Engineer: How does a nanobody grip helices that mix charged side chains with nonpolar ones, when burying an unpaired charge is costly? The target is the chemotaxis histidine kinase CheA from Rhodobacterales, possibly just one domain.

Target sequence: MIEHQKDLSYDDRIAQVRKRFIHTLKDRLDDVLNVVQGEPESSGGETHVRKVHRLLHDMSGNAAMLELDTIEQIVRKGVDIAEHVDTTGADLTQTQITALEAIIQDAHAAAAQLREHYSTL

Starting nanobody: QVQLQESGGGLVEAGGSLRLSCLGSGLSFRIYVMGWFRQAPGKEREFVASISRDGSEINYADSVKGRFTISRDNAKNTVYLQMSSLKPEDTAVYYCAGFYYSRKLVWGQGTQVTVSS

In silico complex, binder last:
């Protein structure tokens, strides 16, 4: 008996690139956490808060390209904090650091749930 | 807002190569996460590749991984898609896309790529 395999949906075709992105996301989240918790310093003309903004914005942009809305929406909260602080010329306050830490943990939890979802693909 | 214009499409034989370019104009191109998508007739638009602002994070769809290379030249406000080992199933309109801060994706008008067998 010969059965024609139906064409995969777009979600099925993109699943492997989504899986790889989600798999590496925890390392990227750990990297940004280290920056958030580290000493404020400038490097290559980039302020500490601008570095946090860049890392979160790149993460949210790649999530958006892959239509990973949950990740993008959580990380966007951190982008908003970093952009606000950057426009004032200030450094992150302890309250803002605590908020960013919570956002990063929420992103870790969402990524873990998505890794379980995509592990069967 | 950035405006995107693709170029470099055309007709190519299977196994051939082609380089697409996407020129950004308007506000600062270098702060956009950039990507390529494609749409074959009667199909949904699909992800091809993406590249972060500094080029350090790159993603490829499985169907193109190992054959296509995304790159960018921020001094020229351009993102590229180098396509090699082209197959008839790569035939599509190719779209450039840009992402900046919590905004919707910005799209180019598209360039046709046709791969003959």
């Amino acid at each position: 008996m010969i059965e024609h395999q139906k064409d995969l949906s777009y979600d099925d075709r993109i699943a492997q690139v989504r899986k790889r992105f989600i798999h590496t996301l925890k390392d990227r989240l750990d990297d940004v956490l280290n920056v958030v918790q580290g000493e404020p310093e400038s490097s290559g003309g980039e302020t500490h808060v601008r570095k946090v903004h860049r890392l979160l914005h790149d993460m949210s942009g790649n999530a958006a390209m892959l239509e990973l809305d949950t990740i993008e929406q959580i990380v966007r909260k951190g982008v908003d904090i970093a952009e606000h602080v950057d426009t004032t010329g200030a450094d992150l306050t302890q309250t803002q650091i605590t908020a960013l830490e919570a956002i990063i943990q929420d992103a870790h939890a969402a990524a873990a749930q998505l890794r379980e979802h995509y592990s069967t693909l | 807002q950035v405006q995107l214009q693709e170029s470099g499409g055309g007709l190519v034989e299977a196994g051939g190569s082609l380089r697409l370019s996407c020129l950004g104009s308007g506000l600062s191109f270098r702060i956009y996460v950039m990507g390529w998508f494609r749409q074959a007739p009667g199909k949904e638009r699909e992800f091809v590749a993406s590249i972060s602002r500094d080029g350090s994070e790159i993603n490829y769809a499985d169907s193109v991984k190992g054959r296509f290379t995304i790159s960018r030249d921020n001094a020229k406000n351009t993102v590229y898609l180098q396509m090699s080992s082209l197959k008839p199933e790569d035939t599509a309109v190719y779209y450039c896309a840009g992402f900046y801060y919590s905004r919707k994706l910005v799209w180019g008008q598209g360039t046709q790529v046709t791969v003959s067998s």

Analyst: It needs to match both shape and charge. Every structure and binding effect here is a model's prediction, untested by assay. Numbering runs sequentially along each chain, without an antibody scheme. Swaps are always in the binder, and each variant is compared with the parent, the best design so far.

Engineer: What does p.Phe99His do? This CDR3 ring rests on the target's His57, Ser60, Gly61 and Ala64.

Analyst: It is predicted to improve binding and becomes the parent. Histidine adds hydrogen bonds to the target's His57 and Glu72, suggesting that this spot rewards polar groups.

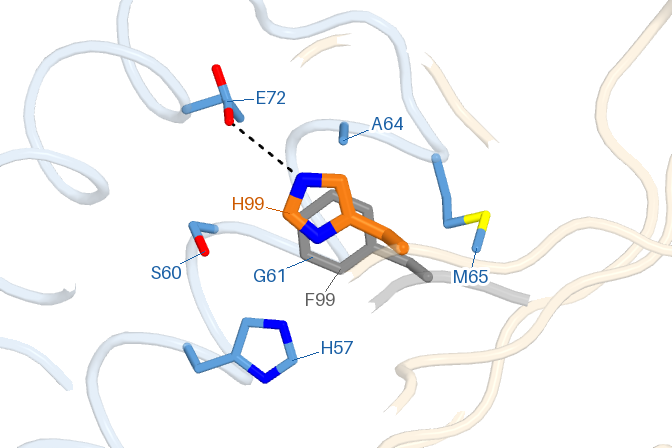
The p.Phe99His site with target His57 and Glu72, showing the old side chain gray, the new orange and target residues blue. The close-ups each come from a single predicted structure, whose polar contacts are dashed; only those that persist from model to model count as bonds in the text.

Engineer: And p.Ser52Arg, where the CDR2 serine sits against the target's Asp58?

Analyst: A large predicted loss, so serine stays. No reliable pose emerges. Arginine could pair with aspartate in principle, but may lack room here.

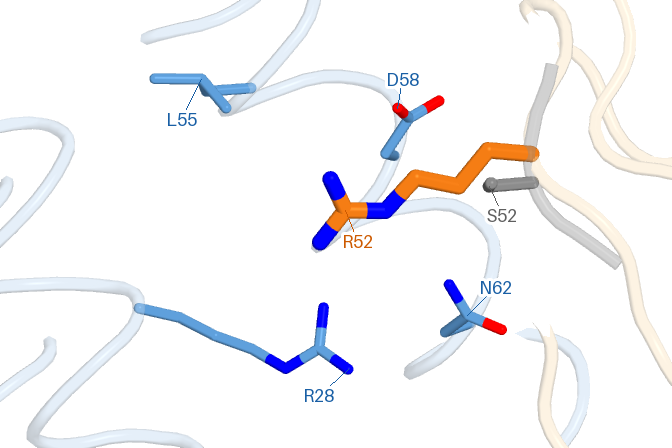
The p.Ser52Arg site with target Arg28, Asp58 and Asn62.

Engineer: What about p.Ile31Tyr + p.Tyr101Arg? Ile31 in CDR1 grazes the target's His57, and Tyr101 in CDR3 hydrogen-bonds to its Glu83.

Analyst: Predicted affinity is essentially unchanged, and the parent stands. Arginine forms a salt bridge with target Glu83, but binder Tyr100 loses its hydrogen bond there, perhaps an even trade. Tyr31 remains peripheral.

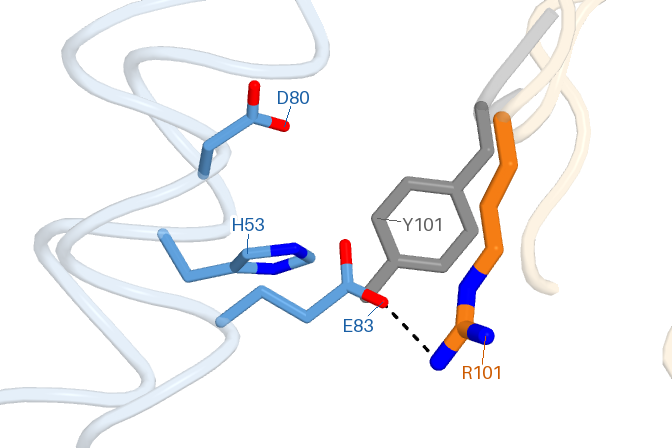
The p.Tyr101Arg site with target Asp80 and Glu83.

Engineer: Take p.Met34Phe + p.Ser50Arg + p.Ala97Leu. All three old residues meet the target's Met65, Met34 only faintly, and Ser50 hydrogen-bonds to its Asn62.

Analyst: Predicted affinity is far lower, and the variant is dropped. Its placement is uncertain. Added bulk may crowd the target's methionine, though no single swap can be blamed.

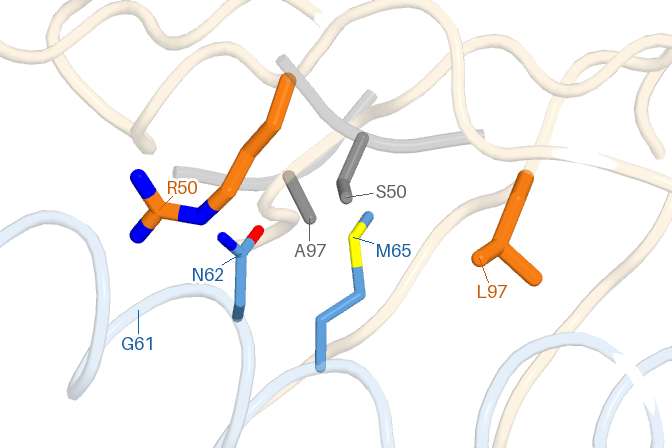
The p.Ser50Arg + p.Ala97Leu sites with target Asn62 and Met65.

Engineer: How does p.Ser52Trp + p.Gly98His + p.Arg103Val fare? Ser52 contacts the target's Asp58, Gly98 brushes its Met65, and Arg103 in CDR3 lies against its like-charged Arg76.

Analyst: It is predicted to impair binding severely and is discarded. Without a credible pose, I can only suspect that the new rings need too much space.

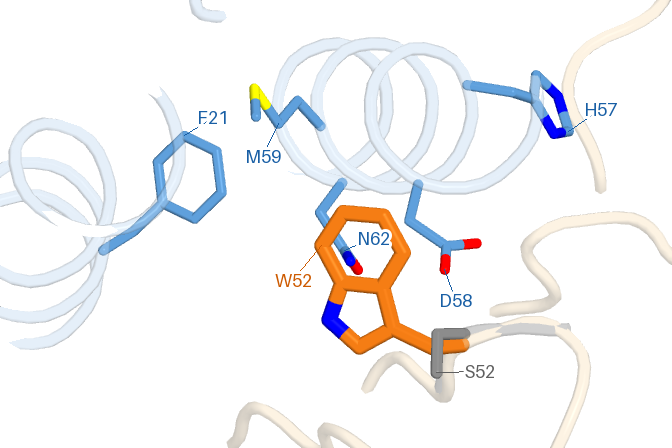
The p.Ser52Trp site overlaid on the parent's pose, with target Phe21, Asp58 and Asn62.

Engineer: And p.Ser52Asn + p.Leu105Phe? The serine touches the target's Asp58, the CDR3 leucine its Met65.

Analyst: A predicted loss leaves the parent in place. Phenylalanine also reaches target Ala64, but asparagine makes little contact, and binder Ser50 and Arg53 lose hydrogen bonds. CDR2 may be unsettled.

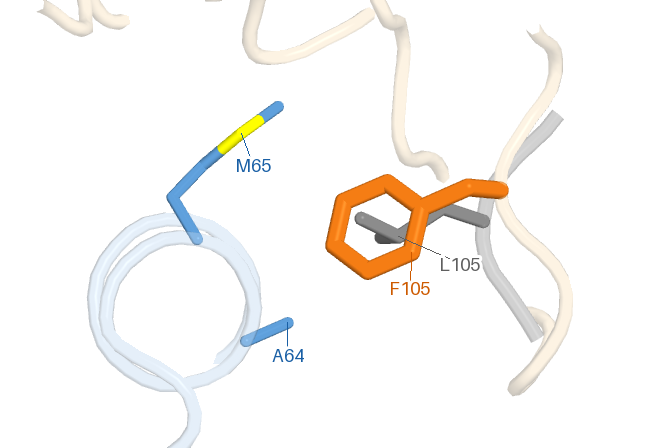
The p.Leu105Phe site with target Ala64 and Met65.

Engineer: What of p.Gly35Lys + p.Leu105Ile? Gly35 skims the target's Met65, which Leu105 leans on.

Analyst: Predicted affinity falls steeply, so neither is kept. There is no dependable pose. Lysine may force a long, charged chain into a tight nonpolar spot.

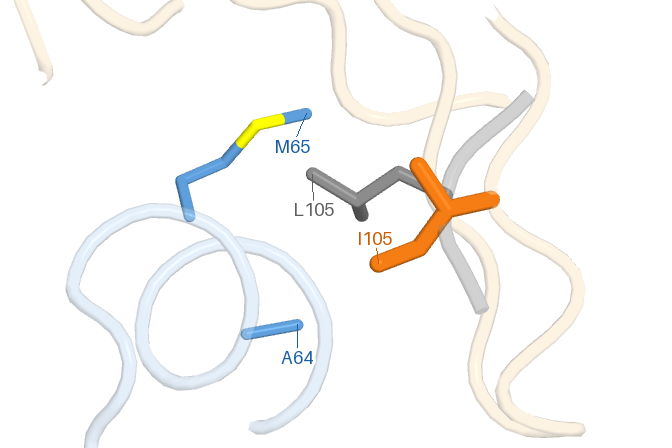
The p.Leu105Ile site overlaid on the parent's pose, with target Ala64 and Met65.

Engineer: Consider p.Ile31Asp + p.Glu57Phe + p.His99Tyr. Ile31 grazes the target's His57. Glu57 in CDR2 pairs with its Arg28 and hydrogen-bonds to its Asn62, while His99 bonds to its His57 and Glu72.

Analyst: This is a predicted gain, and all three carry forward. Phe57 packs against target Phe21, Arg28 and Asn62, and Tyr99 hydrogen-bonds to target Ser60 and Glu72. Asp31 makes little contact. Aromatic packing may outweigh the lost salt bridge, but the credit is shared.

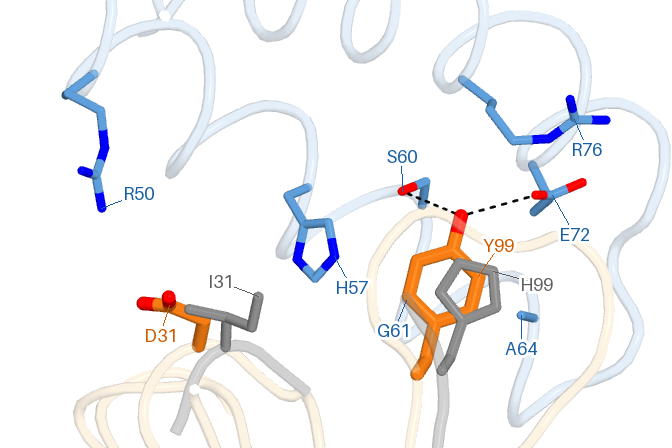
The p.Ile31Asp + p.His99Tyr sites with target Arg50, His57, Ser60 and Glu72.

Engineer: And p.Ser52Tyr + p.Tyr101Arg? Ser52 still meets the target's Asp58, and Tyr101 now touches its His57, Val79 and Glu83.

Analyst: The pair is predicted to impair binding and is set aside. Arg101 again bridges to target Glu83. Tyr52 spreads onto target Arg28 and Asn62, while binder Phe57 leaves target Phe21 and Asn62, so the rings probably compete.

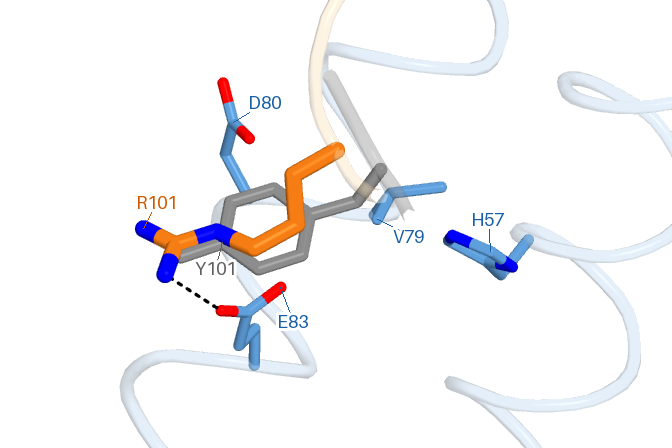
The p.Tyr101Arg site with target His57, Val79 and Glu83.

Engineer: What happens with p.Gly35Lys + p.Phe57Ser + p.Arg103Trp? Gly35 borders the target's Met65, Phe57 covers its Phe21, Arg28 and Asn62, and Arg103 touches its Arg76.

Analyst: A heavy predicted loss keeps the parent unchanged. No pose is trustworthy, so lysine crowding and lost aromatic packing are only possible explanations.

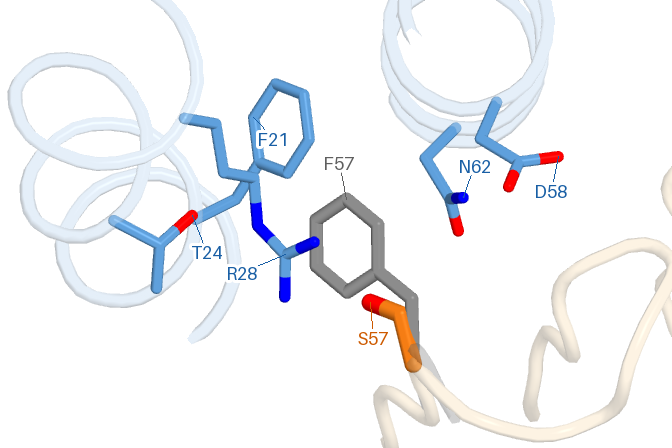
The p.Phe57Ser site overlaid on the parent's pose, with target Phe21, Arg28 and Asn62.

Engineer: And p.Gly35Arg + p.Leu105Phe, at the glycine skimming the target's Met65 and the leucine resting on it?

Analyst: Predicted affinity is much lower, and both are rejected. The complex is again unresolved. Phe105 allowed a pose earlier, so suspicion falls on a long, charged residue at binder position 35.

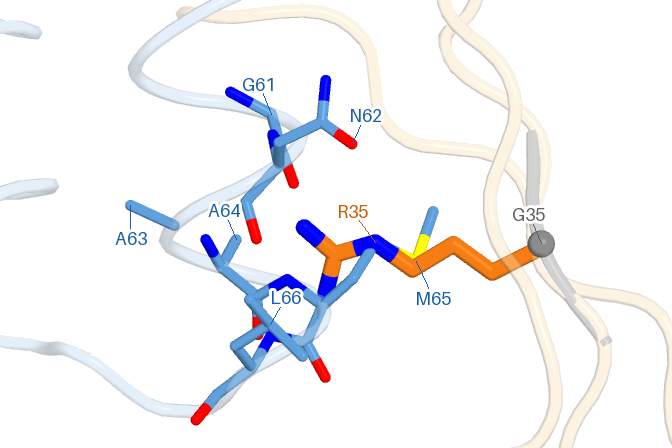
The p.Gly35Arg site overlaid on the parent's pose, with target Ala64, Met65 and Leu66.

Engineer: How about p.Asp31Trp + p.Tyr99Asn + p.Tyr101Leu? Asp31 brushes the target's His57, Tyr99 bonds to its Ser60 and Glu72, and Tyr101 contacts its His57, Val79 and Glu83.

Analyst: No real change in binding is predicted, so the parent remains. Tryptophan reaches target Arg50 and His53, asparagine hydrogen-bonds to target His57, and leucine retains only target Glu83. Gains and losses may cancel.

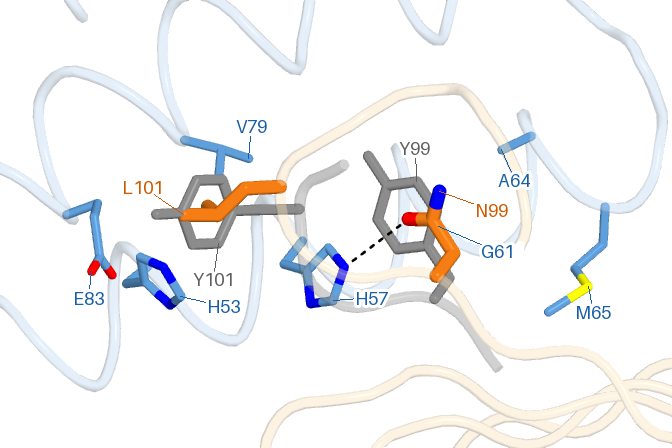
The p.Tyr99Asn + p.Tyr101Leu sites with target His57, Gly61 and Glu83.

Engineer: And p.Tyr99Asn + p.Arg103His? Tyr99 spans the target's His57, Ser60, Gly61, Ala64 and Glu72, and Arg103 adjoins its Arg76.

Analyst: Predicted affinity is higher, making this the parent. Asn99 bonds to target His57, which binder Val33 and Arg53 now pack against too. Histidine makes only light contact and probably relieves repulsion from target Arg76, though neither swap is isolated.

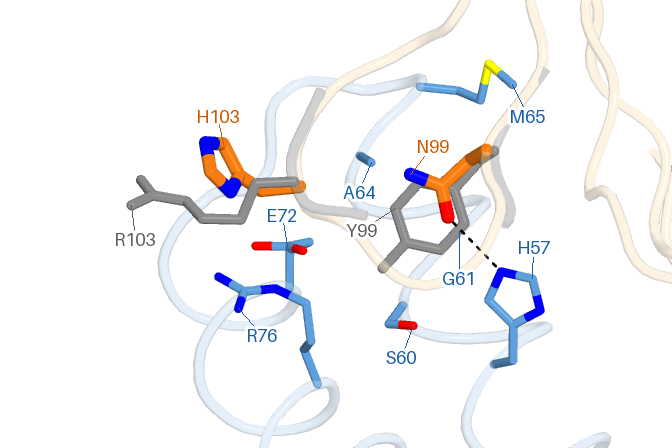
The p.Tyr99Asn + p.Arg103His sites with target His57, Glu72 and Arg76.

Engineer: What does p.Arg53Leu + p.Tyr100Gly do? Arg53 in CDR2 bonds to the target's His53 and Asp58 and lies on its Arg54 and His57. Tyr100 has a backbone hydrogen bond with target His57.

Analyst: The pair is predicted to improve binding and is adopted. Leucine preserves the packing without a positive charge beside target Arg54, and glycine keeps the backbone bond. Binder Asp31 now engages target Arg50, His53 and His57, perhaps because trimming lets it approach.

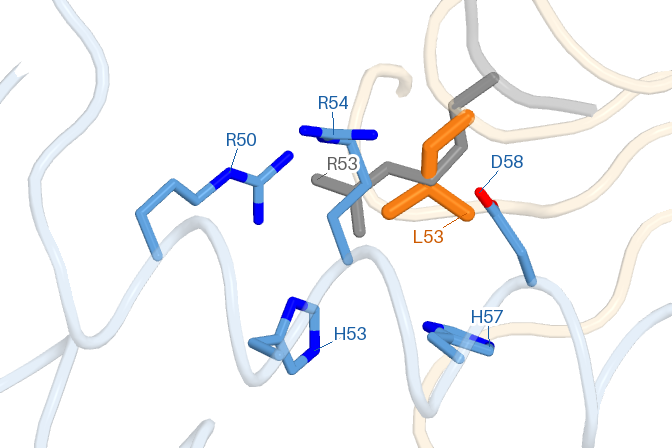
The p.Arg53Leu site with target Arg54, His57 and Asp58.

Engineer: Then p.Asp31Ile + p.Leu53Thr? Asp31 forms a salt bridge with the target's Arg50, and Leu53 packs on its Arg54 and His57.

Analyst: That gives a predicted loss, and the parent holds. Threonine adds a hydrogen bond to target Asp58, apparently too little to repay the lost packing and salt bridge.

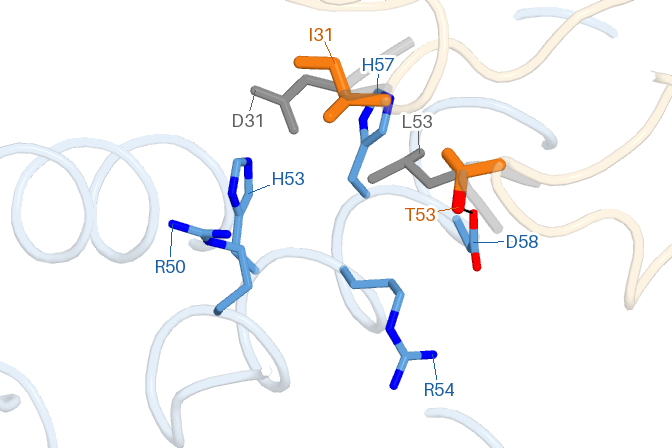
The p.Asp31Ile + p.Leu53Thr sites with target Arg50, Arg54 and Asp58.

Engineer: What about p.Phe57Glu, at the ring covering the target's Phe21, Arg28 and Asn62?

Analyst: Predicted affinity is lower, so phenylalanine stays. Glutamate restores the salt bridge to target Arg28, but loses the packing and sits near the negative target Asp58. This lone swap supports the ring's own contribution.

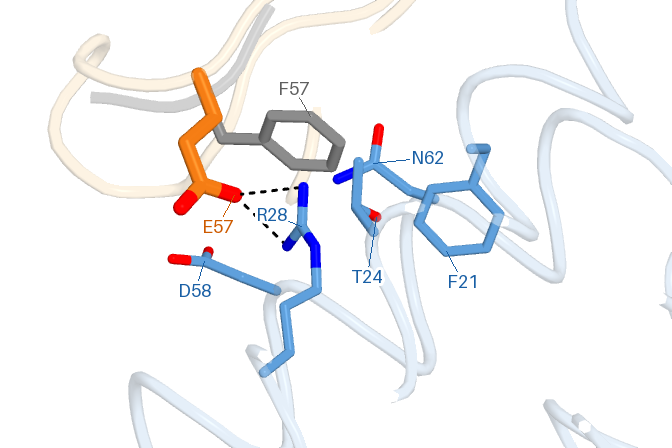
The p.Phe57Glu site with target Phe21, Arg28 and Asp58.

Engineer: And p.Asp31Phe + p.Ser56Val? Asp31 pairs with the target's Arg50, while Ser56 in CDR2 has no lasting contact.

Analyst: It is predicted to impair binding and is not retained. Phenylalanine lies against target Arg50 and His53 without a salt bridge, and binder Asn99 loses a hydrogen bond to target His57. Either change could matter, as could valine, although it stays off the target.

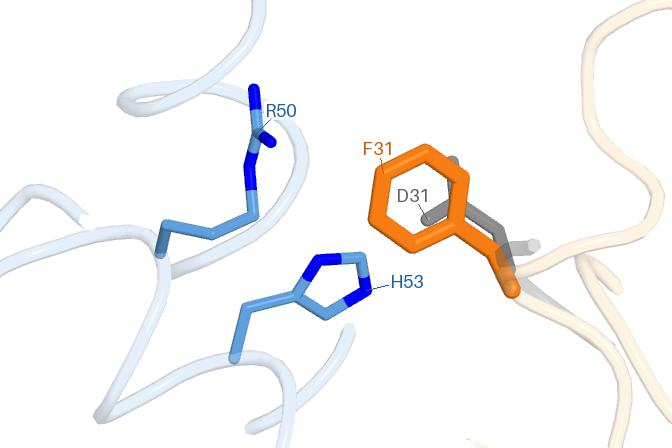
The p.Asp31Phe site with target Arg50 and His53.

Engineer: Which design comes out best?

Analyst: The one carrying p.Ile31Asp + p.Arg53Leu + p.Glu57Phe + p.Phe99Asn + p.Tyr100Gly + p.Arg103His. Its modelled interface is confident, and its predicted affinity is far higher than the start's.

Final sequence: QVQLQESGGGLVEAGGSLRLSCLGSGLSFRDYVMGWFRQAPGKEREFVASISLDGSFINYADSVKGRFTISRDNAKNTVYLQMSSLKPEDTAVYYCAGNGYSHKLVWGQGTQVTVSS

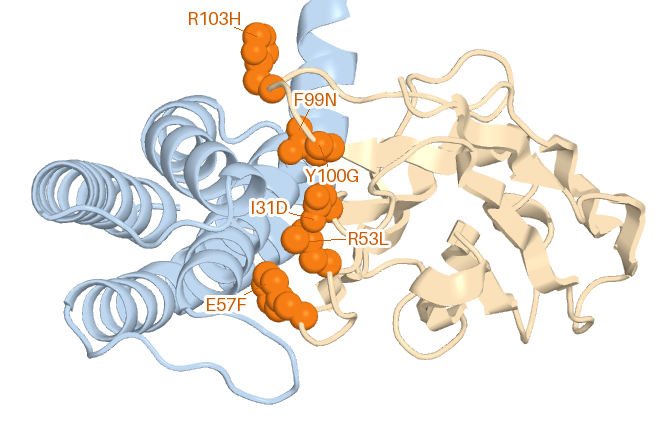
The final complex, with the target pale blue, the binder pale orange and changed side chains as orange spheres.

Engineer: What does this target want from a binder?

Analyst: The predictions favor a snug, mostly nonpolar surround for target Met65, supplied by binder Val33, Phe37, Phe47, Ala97 and Leu105. The framework also holds salt bridges, from binder Glu46 and Asp62 to target Arg13 and Arg20, though these were never varied.

In the binder's loops, they favor an aromatic residue at 57 against target Phe21 and Arg28, the clearest preference. With less certainty, because the swaps came in groups, they favor an acid at 31 facing target Arg50, a nonpolar chain at 53, a hydrogen-bonding residue at 99 and glycine at 100 beside target His57, and little positive charge at 103.

They argue against enlarging binder Ser52, putting long basic chains at binder Gly35, or giving up good packing merely to gain a salt bridge.